Scientist: The target is a PIN domain-containing protein from Bacteroidota: MDRIFVDTDVIIDLLIDRKPFSDQAAIILSLSEYGNFKVYVSALTFANCYYILRKFSSHQKVISKLVQLSQIVEIMNVTKESILYSLHSSFKDFEDSIQHETAKSDTQIKLLITRNIKDYRKSNLSILSPEDYLKSL

The starting binder is this nanobody, numbered sequentially along its chain: QVQLQESGGGLVQPGGSLRLSCAASGSISSKFPMGWYRQAPGKQRELVAAITVQGETYYADSVKGRFTISRDNAKNTVYLQMNSLKPEDTAVYYCTARFFAEMQRYWGQGTQVTVSS

Predicted starting complex, target first:
């Protein structure tokens, strides 16, 4: 079963229903739910989602959503090594460096899904938008 | 509070065609991505086709070129036109809508499609 890393911004689009992006993210997550492939996210994704969702909902509602998300995705550790590498990386966005290093920590992950393809232009992973990934199926 | 009702299943010979319909109660079909999934006995539920609110379509490789998904938002209905049917297409077909912003999932009851000579 393929292992696909999904960037935090794609998960946020999904959870706040940001059209048109949320529809594509919903199809990807539904495919993973039914076993076509498995979506992987960093542990940092959950912290960021909590921060963003708390702008719109109570603690209890946000935690309930994140509990359900945790049943759908595999959560990858963000390690000391990922942080230390990212502090010295050429990435302009520190968080994207952490996401990238987290995805690379599993050699079976060959693909990173993001709307911000340019942020990962130096990566040796395959970098696709949600739309382009769905069209490639 | 949302109900999805499939229709159009049945028995058909190989090479035949069927059109499945999924009527949604209320106006939700215009607000969610929707899809058709199928489940053969002893198998996992698999995607057949999906359609976005804006009408972008996605298909499983096994059905590309044979099946067409469409939606009519005025009627709150999603369609699956199935042509050149094969015995491998035999399954219960489910209409679904998945709304992750509220962690809601809506499934129809399923409609049986049987392709047999």
């Amino acid at each position: 079963m393929d292992r696909i890393f999904v960037d935090t911004d794609v998960i946020i689009d999904l959870l706040i229903d940001r059209k048109p992006f949320s529809d594509q993210a919903a199809i990807i997550l539904s495919l993973s739910e039914y076993g076509n492939f498995k979506v992987y996210v960093s542990a940092l994704t959950f912290a960021n989602c909590y921060y963003i969702l708390r702008k719109f909902s109570s603690h209890q509602k946000v935690i309930s959503k994140l509990v359900q998300l945790s049943q759908i995705v595999e959560i990858m550790n963000v390690t000391k090594e990922s942080i230390l590498y990212s502090l010295h990386s050429s990435f302009k966005d520190f968080e994207d460096s952490i996401q990238h290093e987290t995805a690379k920590s599993d050699t079976q992950i060959k693909l990173l899904i993001t709307r911000n393809i340019k942020d990962y232009r130096k990566s040796n992973l395959s970098i696709l938008s949600p739309e382009d990934y769905l069209k490639s199926l | 509070q949302v109900q999805l009702q499939e229709s159009g299943g049945g028995l058909v010979q190989p090479g035949g065609s069927l059109r499945l319909s999924c009527a949604a109660s209320g106006s939700i079909s215009s607000k969610f991505p929707m899809g058709w999934y199928r489940q053969a006995p002893g198998k996992q539920r698999e995607l057949v086709a999906a359609i976005t609110v804006q009408g972008e379509t996605y298909y499983a490789d096994s059905v590309k070129g044979r099946f067409t998904i469409s939606r009519d938002n005025a009627k709150n209905t999603v369609y699956l036109q199935m042509n050149s049917l094969k015995p491998e297409d035999t399954a219960v077909y489910y209409c679904t809508a998945r709304f992750f912003a509220e962690m809601q999932r809506y499934w129809g009851q399923g409609t049986q499609v049987t392709v047999s000579s």

Colleague: None of these binders has been made or tested; all structures and binding effects are predictions.

Scientist: What does Y58→I + Y59→L do to the binder's affinity?

Colleague: It lowers predicted affinity. In CDR2, Y58 rests against target I27 and L134, while Y59 only grazes target L137. The variant has no reliable pose, and neither change can be blamed alone.

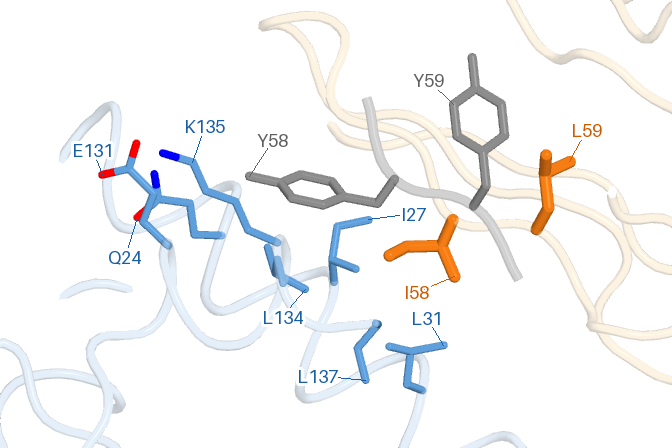
Y58→I + Y59→L near target I27, L134 and L137, with old side chains gray, new ones orange and target residues blue. Only one of the repeated predictions is pictured each time, with dashes for its possible hydrogen bonds; the text follows the consensus of the predictions, so the two can differ.

Scientist: What effect does R98→G have on affinity?

Colleague: Predicted affinity decreases sharply. R98 in CDR3 forms a salt bridge with target E33. Glycine removes the charge and loosens the backbone, which may explain why no dependable pose emerges.

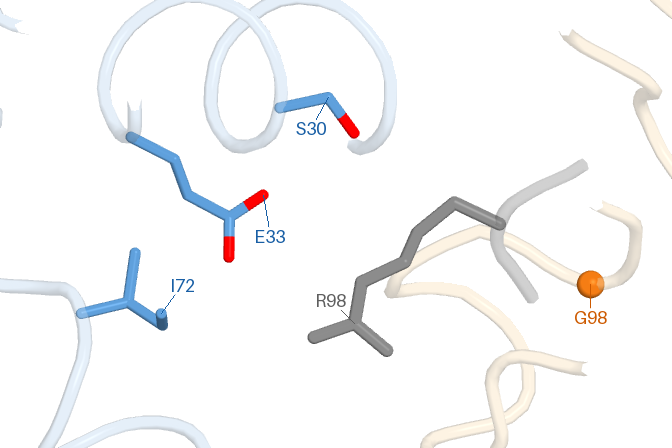
R98→G near target S30, E33 and I72.

Scientist: How does T52→D + F100→D compare with the parent sequence?

Colleague: It is predicted to fare far worse, with no settled pose. T52 in CDR2 touches target D23, and F100 in CDR3 nestles among target L14, A26, L29 and I72. Aspartates could be repelled at the first site and costly to bury at the second.

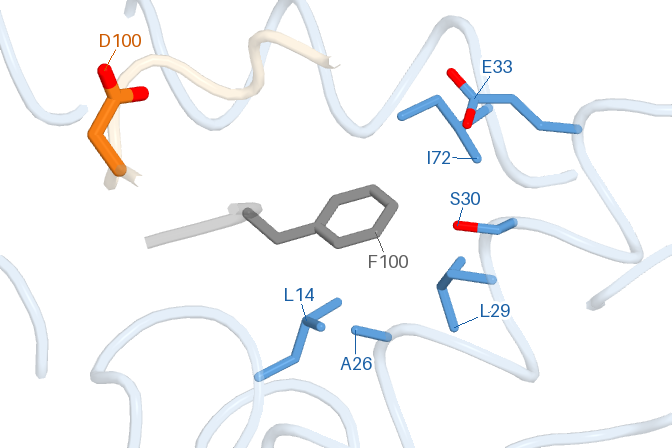
F100→D overlaid on the parent pose, among target L14, A26, L29 and I72.

Scientist: Does R105→G improve, impair or maintain binding?

Colleague: It greatly impairs predicted binding and leaves the pose uncertain. R105 in CDR3 pairs with target E33, and both hydrogen-bonds to and leans on target Y34. Glycine has no side chain for these roles.

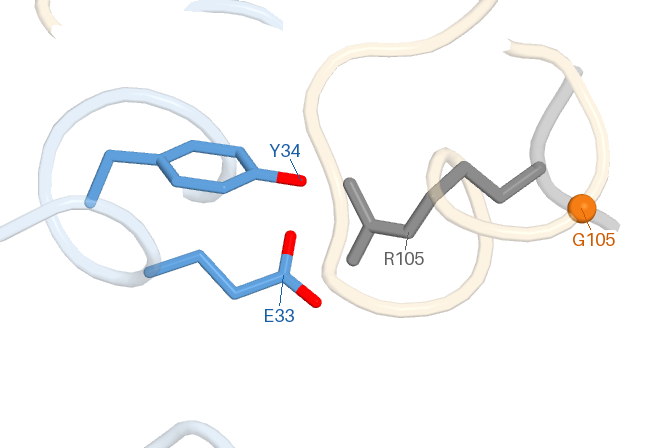
R105→G overlaid on the parent pose, beside target E33 and Y34.

Scientist: Is binding enhanced by T52→S + F99→R?

Colleague: No, predicted binding is much diminished. T52 contacts target D23, and F99 in CDR3 lies against target D17. Arginine might seem a natural partner for aspartate, but no trustworthy pose supports that pairing, and the two changes cannot be separated here.

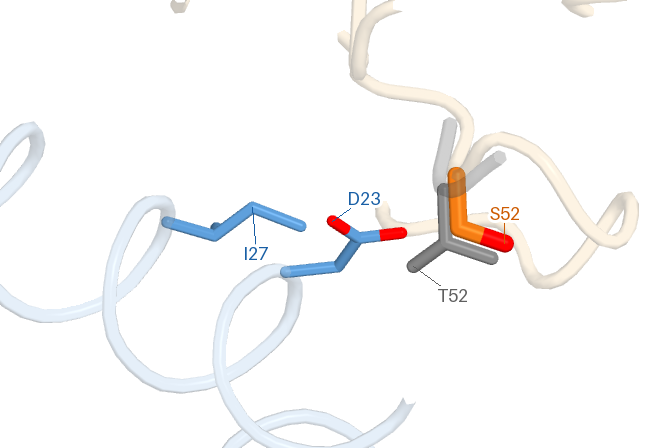
T52→S overlaid on the parent pose, near target D23 and I27.

Scientist: Is M103→F likely to strengthen binding?

Colleague: No, it is expected to weaken it greatly. M103 in CDR3 lies along target K65 and Q68. The variant's placement is uncertain, but a rigid ring may fit that helix less well than flexible methionine.

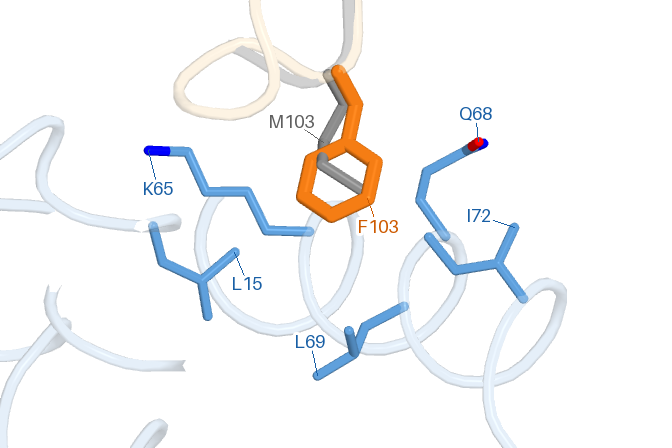
M103→F near target K65, Q68 and L69.

Scientist: What does Q54→R do to affinity?

Colleague: It raises predicted affinity greatly, and this variant becomes the parent sequence. Q54 in CDR2 touches target P20, whereas arginine reaches target I27 and L134, hydrogen-bonding to the latter's backbone. The pose shifts: binder A50 and Y58 meet target Y34, and binder E102 pairs with target K65. Binder K31, P33 and L47 lose contacts, so the benefit may reflect the whole rearrangement.

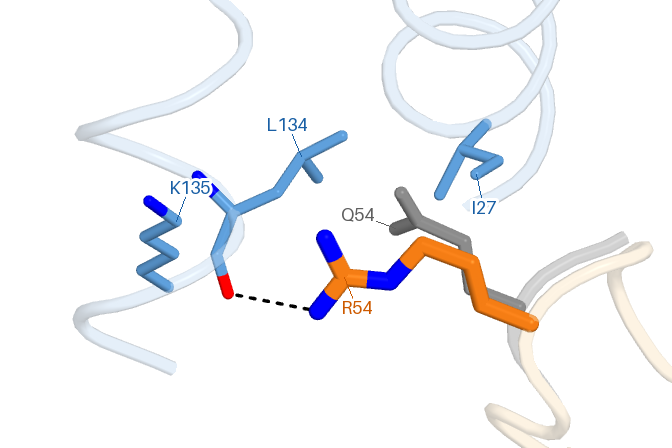
Q54→R near target I27, L134 and K135, with the old binder overlaid on the new pose.

Scientist: How does binder S30→Y affect affinity?

Colleague: Computed affinity decreases. This CDR1 serine hydrogen-bonds to target K19, while tyrosine finds no lasting contact. Losing that bond is the likely cost.

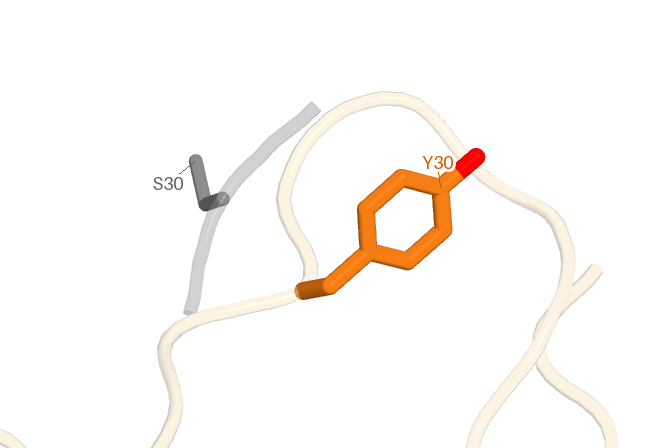
S30→Y, with the old binder overlaid on the new pose and no target residue close enough to draw.

Scientist: How does P33→L measure up to the parent sequence?

Colleague: It is predicted to do far better, and is carried forward. P33 in CDR1 only brushes target S30 and Y34; leucine settles against target A26 and I27, plausibly giving that hydrophobic patch better cover. The pose moves again, bringing binder T52 onto target D23 and binder R54 onto target P20. The gain comes despite binder E56 approaching the like-charged target D23, and binder A50, Y58 and M103 losing contacts.

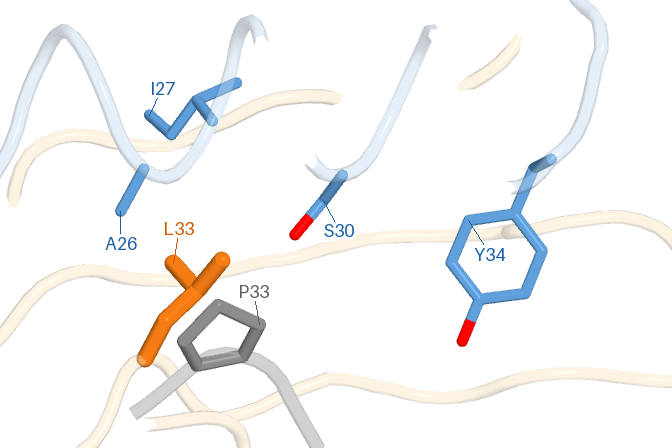
P33→L near target A26, I27, S30 and Y34.

Scientist: Would T52→S + Y58→W improve, impair or maintain binding?

Colleague: It improves predicted binding, so both changes join the parent sequence. Serine keeps threonine's contact with target D23 but releases I27. Tryptophan meets the same target I27, L31 and L137 as tyrosine, perhaps covering them more fully, though neither change is isolated. Binder F100 also gains target S30, while binder W107 leaves target Y34.

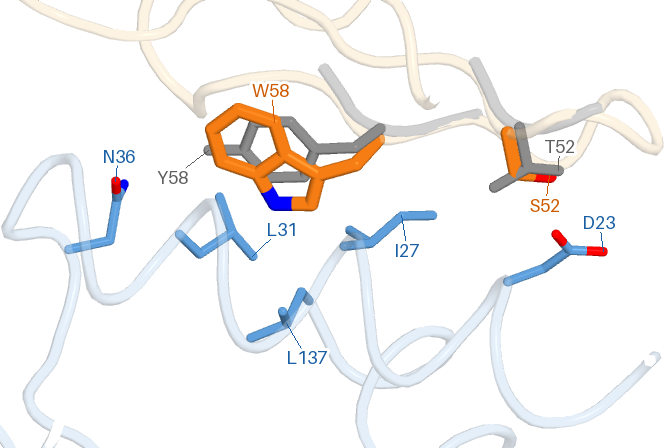
T52→S + Y58→W near target D23, I27, L31 and L137.

Scientist: Does L33→I + F100→Y enhance binding?

Colleague: No, modelled binding is greatly diminished. Isoleucine keeps target A26 but loses I27. Tyrosine retains phenylalanine's contacts and adds a hydrogen bond to target E33, yet among other rearrangements binder R54 loses its salt bridge to target D23. The losses may outweigh the new bond.

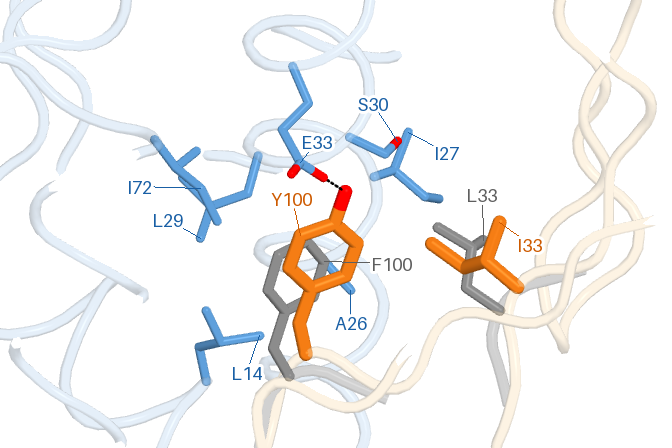
L33→I + F100→Y near target A26, I27, L29 and E33.

Scientist: Is R98→N likely to strengthen binding?

Colleague: No, predicted binding is far weaker. The salt bridge to target E33 disappears, and asparagine scarcely reaches target S30. Together with the glycine result, this suggests that the position needs arginine's length and charge.

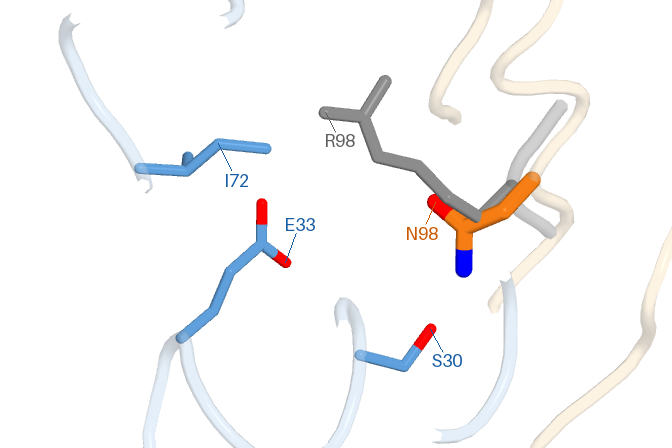
R98→N near target S30, E33 and I72.

Scientist: What does R54→F + W58→T do to affinity?

Colleague: It lowers predicted affinity steeply, leaving no convincing pose. R54 touches target P20 and pairs with target D23, while W58 covers target I27, L31 and L137. Phenylalanine lacks the charge and threonine the broad surface; either could matter.

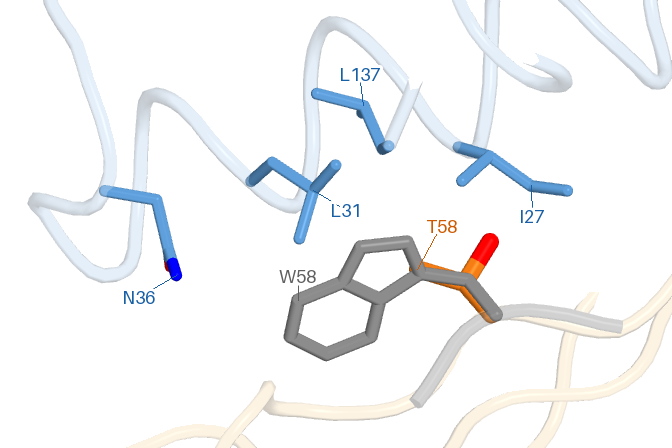
W58→T overlaid on the parent pose, near target I27, L31 and L137.

Scientist: What is the effect of F100→Y + A101→S?

Colleague: Predicted affinity decreases greatly. Tyrosine again hydrogen-bonds to target E33. Serine keeps alanine's backbone bond to target K65 and adds contact with target D17. However, the pose shifts, moving binder L33 from target A26 and I27 to S30 and Y34, which may sacrifice useful hydrophobic packing.

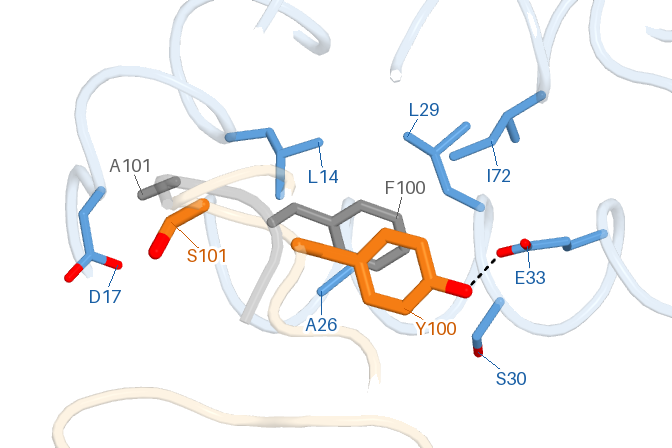
F100→Y + A101→S near target L14, D17, E33 and I72.

Scientist: How does L33→P + S52→H compare with the parent sequence?

Colleague: It falls far short in the predictions. Proline gives up leucine's close fit against target A26 and I27. Histidine leaves target D23 for I27 and a hydrogen bond to Y34, while binder R54 switches its salt bridge from target D23 to E131. Undoing the helpful leucine probably contributes, although histidine may too.

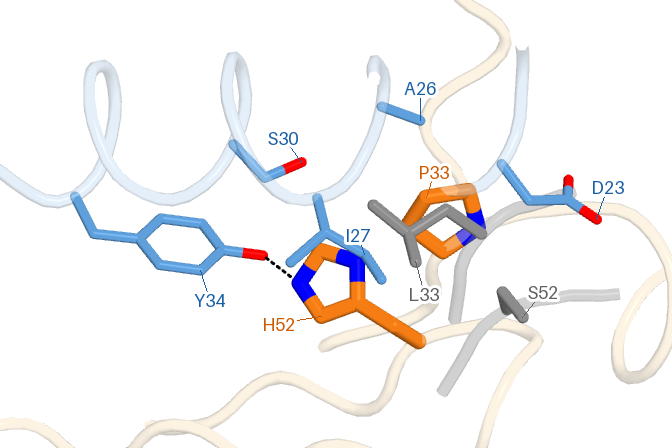
L33→P + S52→H near target D23, A26, I27 and Y34.

Scientist: Does V53→Y improve, impair or maintain binding?

Colleague: It severely impairs predicted binding. V53 in CDR2 has only glancing contact with target K19 and D23, and Y53 makes a backbone hydrogen bond to that aspartate. The contacts do not explain the drop.

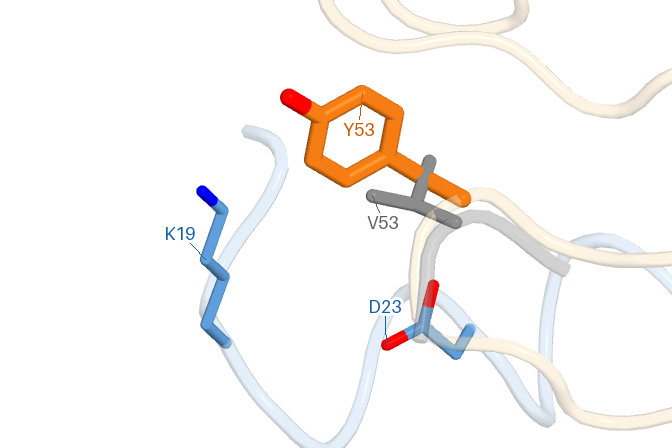
V53→Y near target K19 and D23.

Scientist: Is binding enhanced by R54→M + M103→H?

Colleague: No, it is predicted to be far weaker, with the pose unresolved. Methionine cannot replace R54's salt bridge to target D23. Histidine is more rigid and polar than M103, which lies along target K65, Q68 and L69. Either change could be responsible.

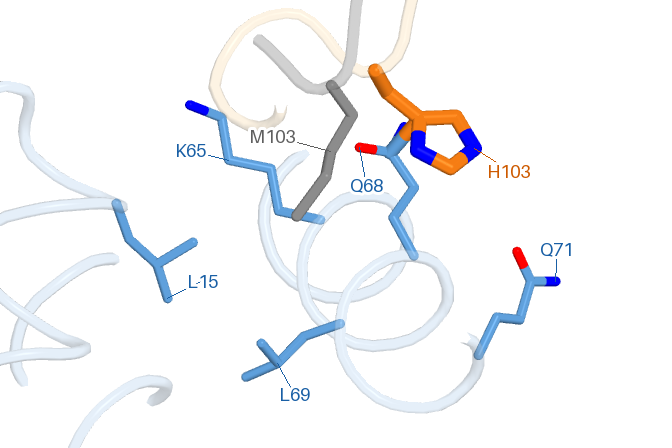
M103→H near target K65, Q68 and L69.

Scientist: Is A101→Y likely to strengthen binding?

Colleague: No, it is expected to weaken it greatly. A101 in CDR3 bonds to target K65 through its backbone. A bulky ring may crowd the loop, though there is no reliable pose to confirm that.

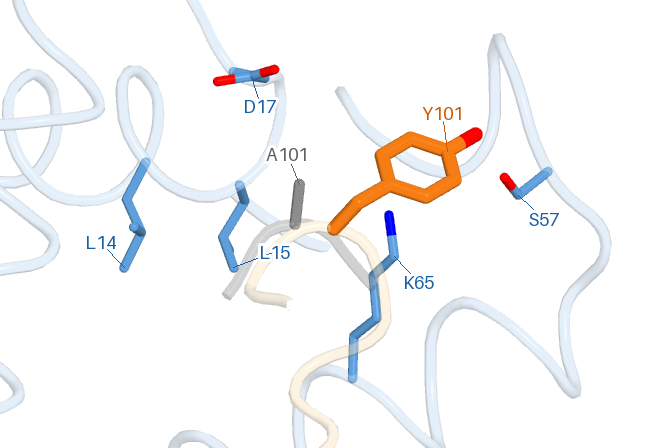
A101→Y near target L14, L15, D17 and K65.

Scientist: Which design is best overall?

Colleague: The one carrying P33→L + T52→S + Q54→R + Y58→W, which has a confidently modelled interface and is predicted to bind far better than the start: QVQLQESGGGLVQPGGSLRLSCAASGSISSKFLMGWYRQAPGKQRELVAAISVRGETWYADSVKGRFTISRDNAKNTVYLQMNSLKPEDTAVYYCTARFFAEMQRYWGQGTQVTVSS

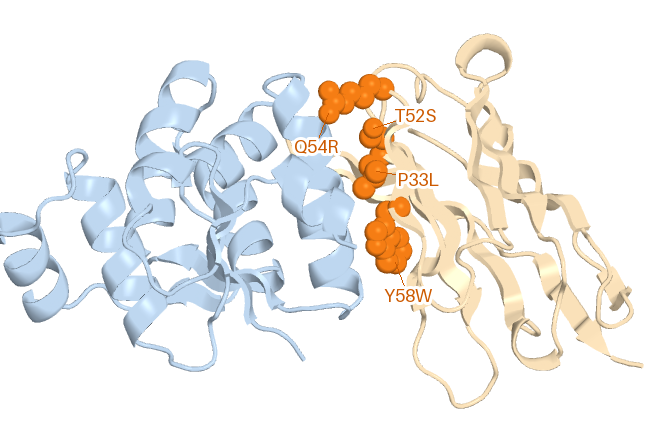
The final complex, with the target pale blue, the binder pale orange and side chains that differ from the start as orange spheres.

Scientist: What does this target want from a binder?

Colleague: The predictions favor hydrophobic cover for its helices: binder L33 on target A26 and I27, binder W58 on target I27, L31 and L137, and binder F100 among target L14, A26, L29 and I72. They also favor long, positive side chains at binder 54 and 98, facing target D23 and E33. Around target K65, the preferred binder has a small A101, a salt-bridging E102 and a flexible M103, while its framework Y37, R45 and L47 meet target Y34.

They disfavor bulky aromatics at binder 30, 53, 101 and 103, and removing binder R98 or, in the starting design, R105. Both variants containing F100→Y fare poorly, though always alongside another change. An extra hydrogen bond appears to be a poor trade for established hydrophobic packing or a salt bridge.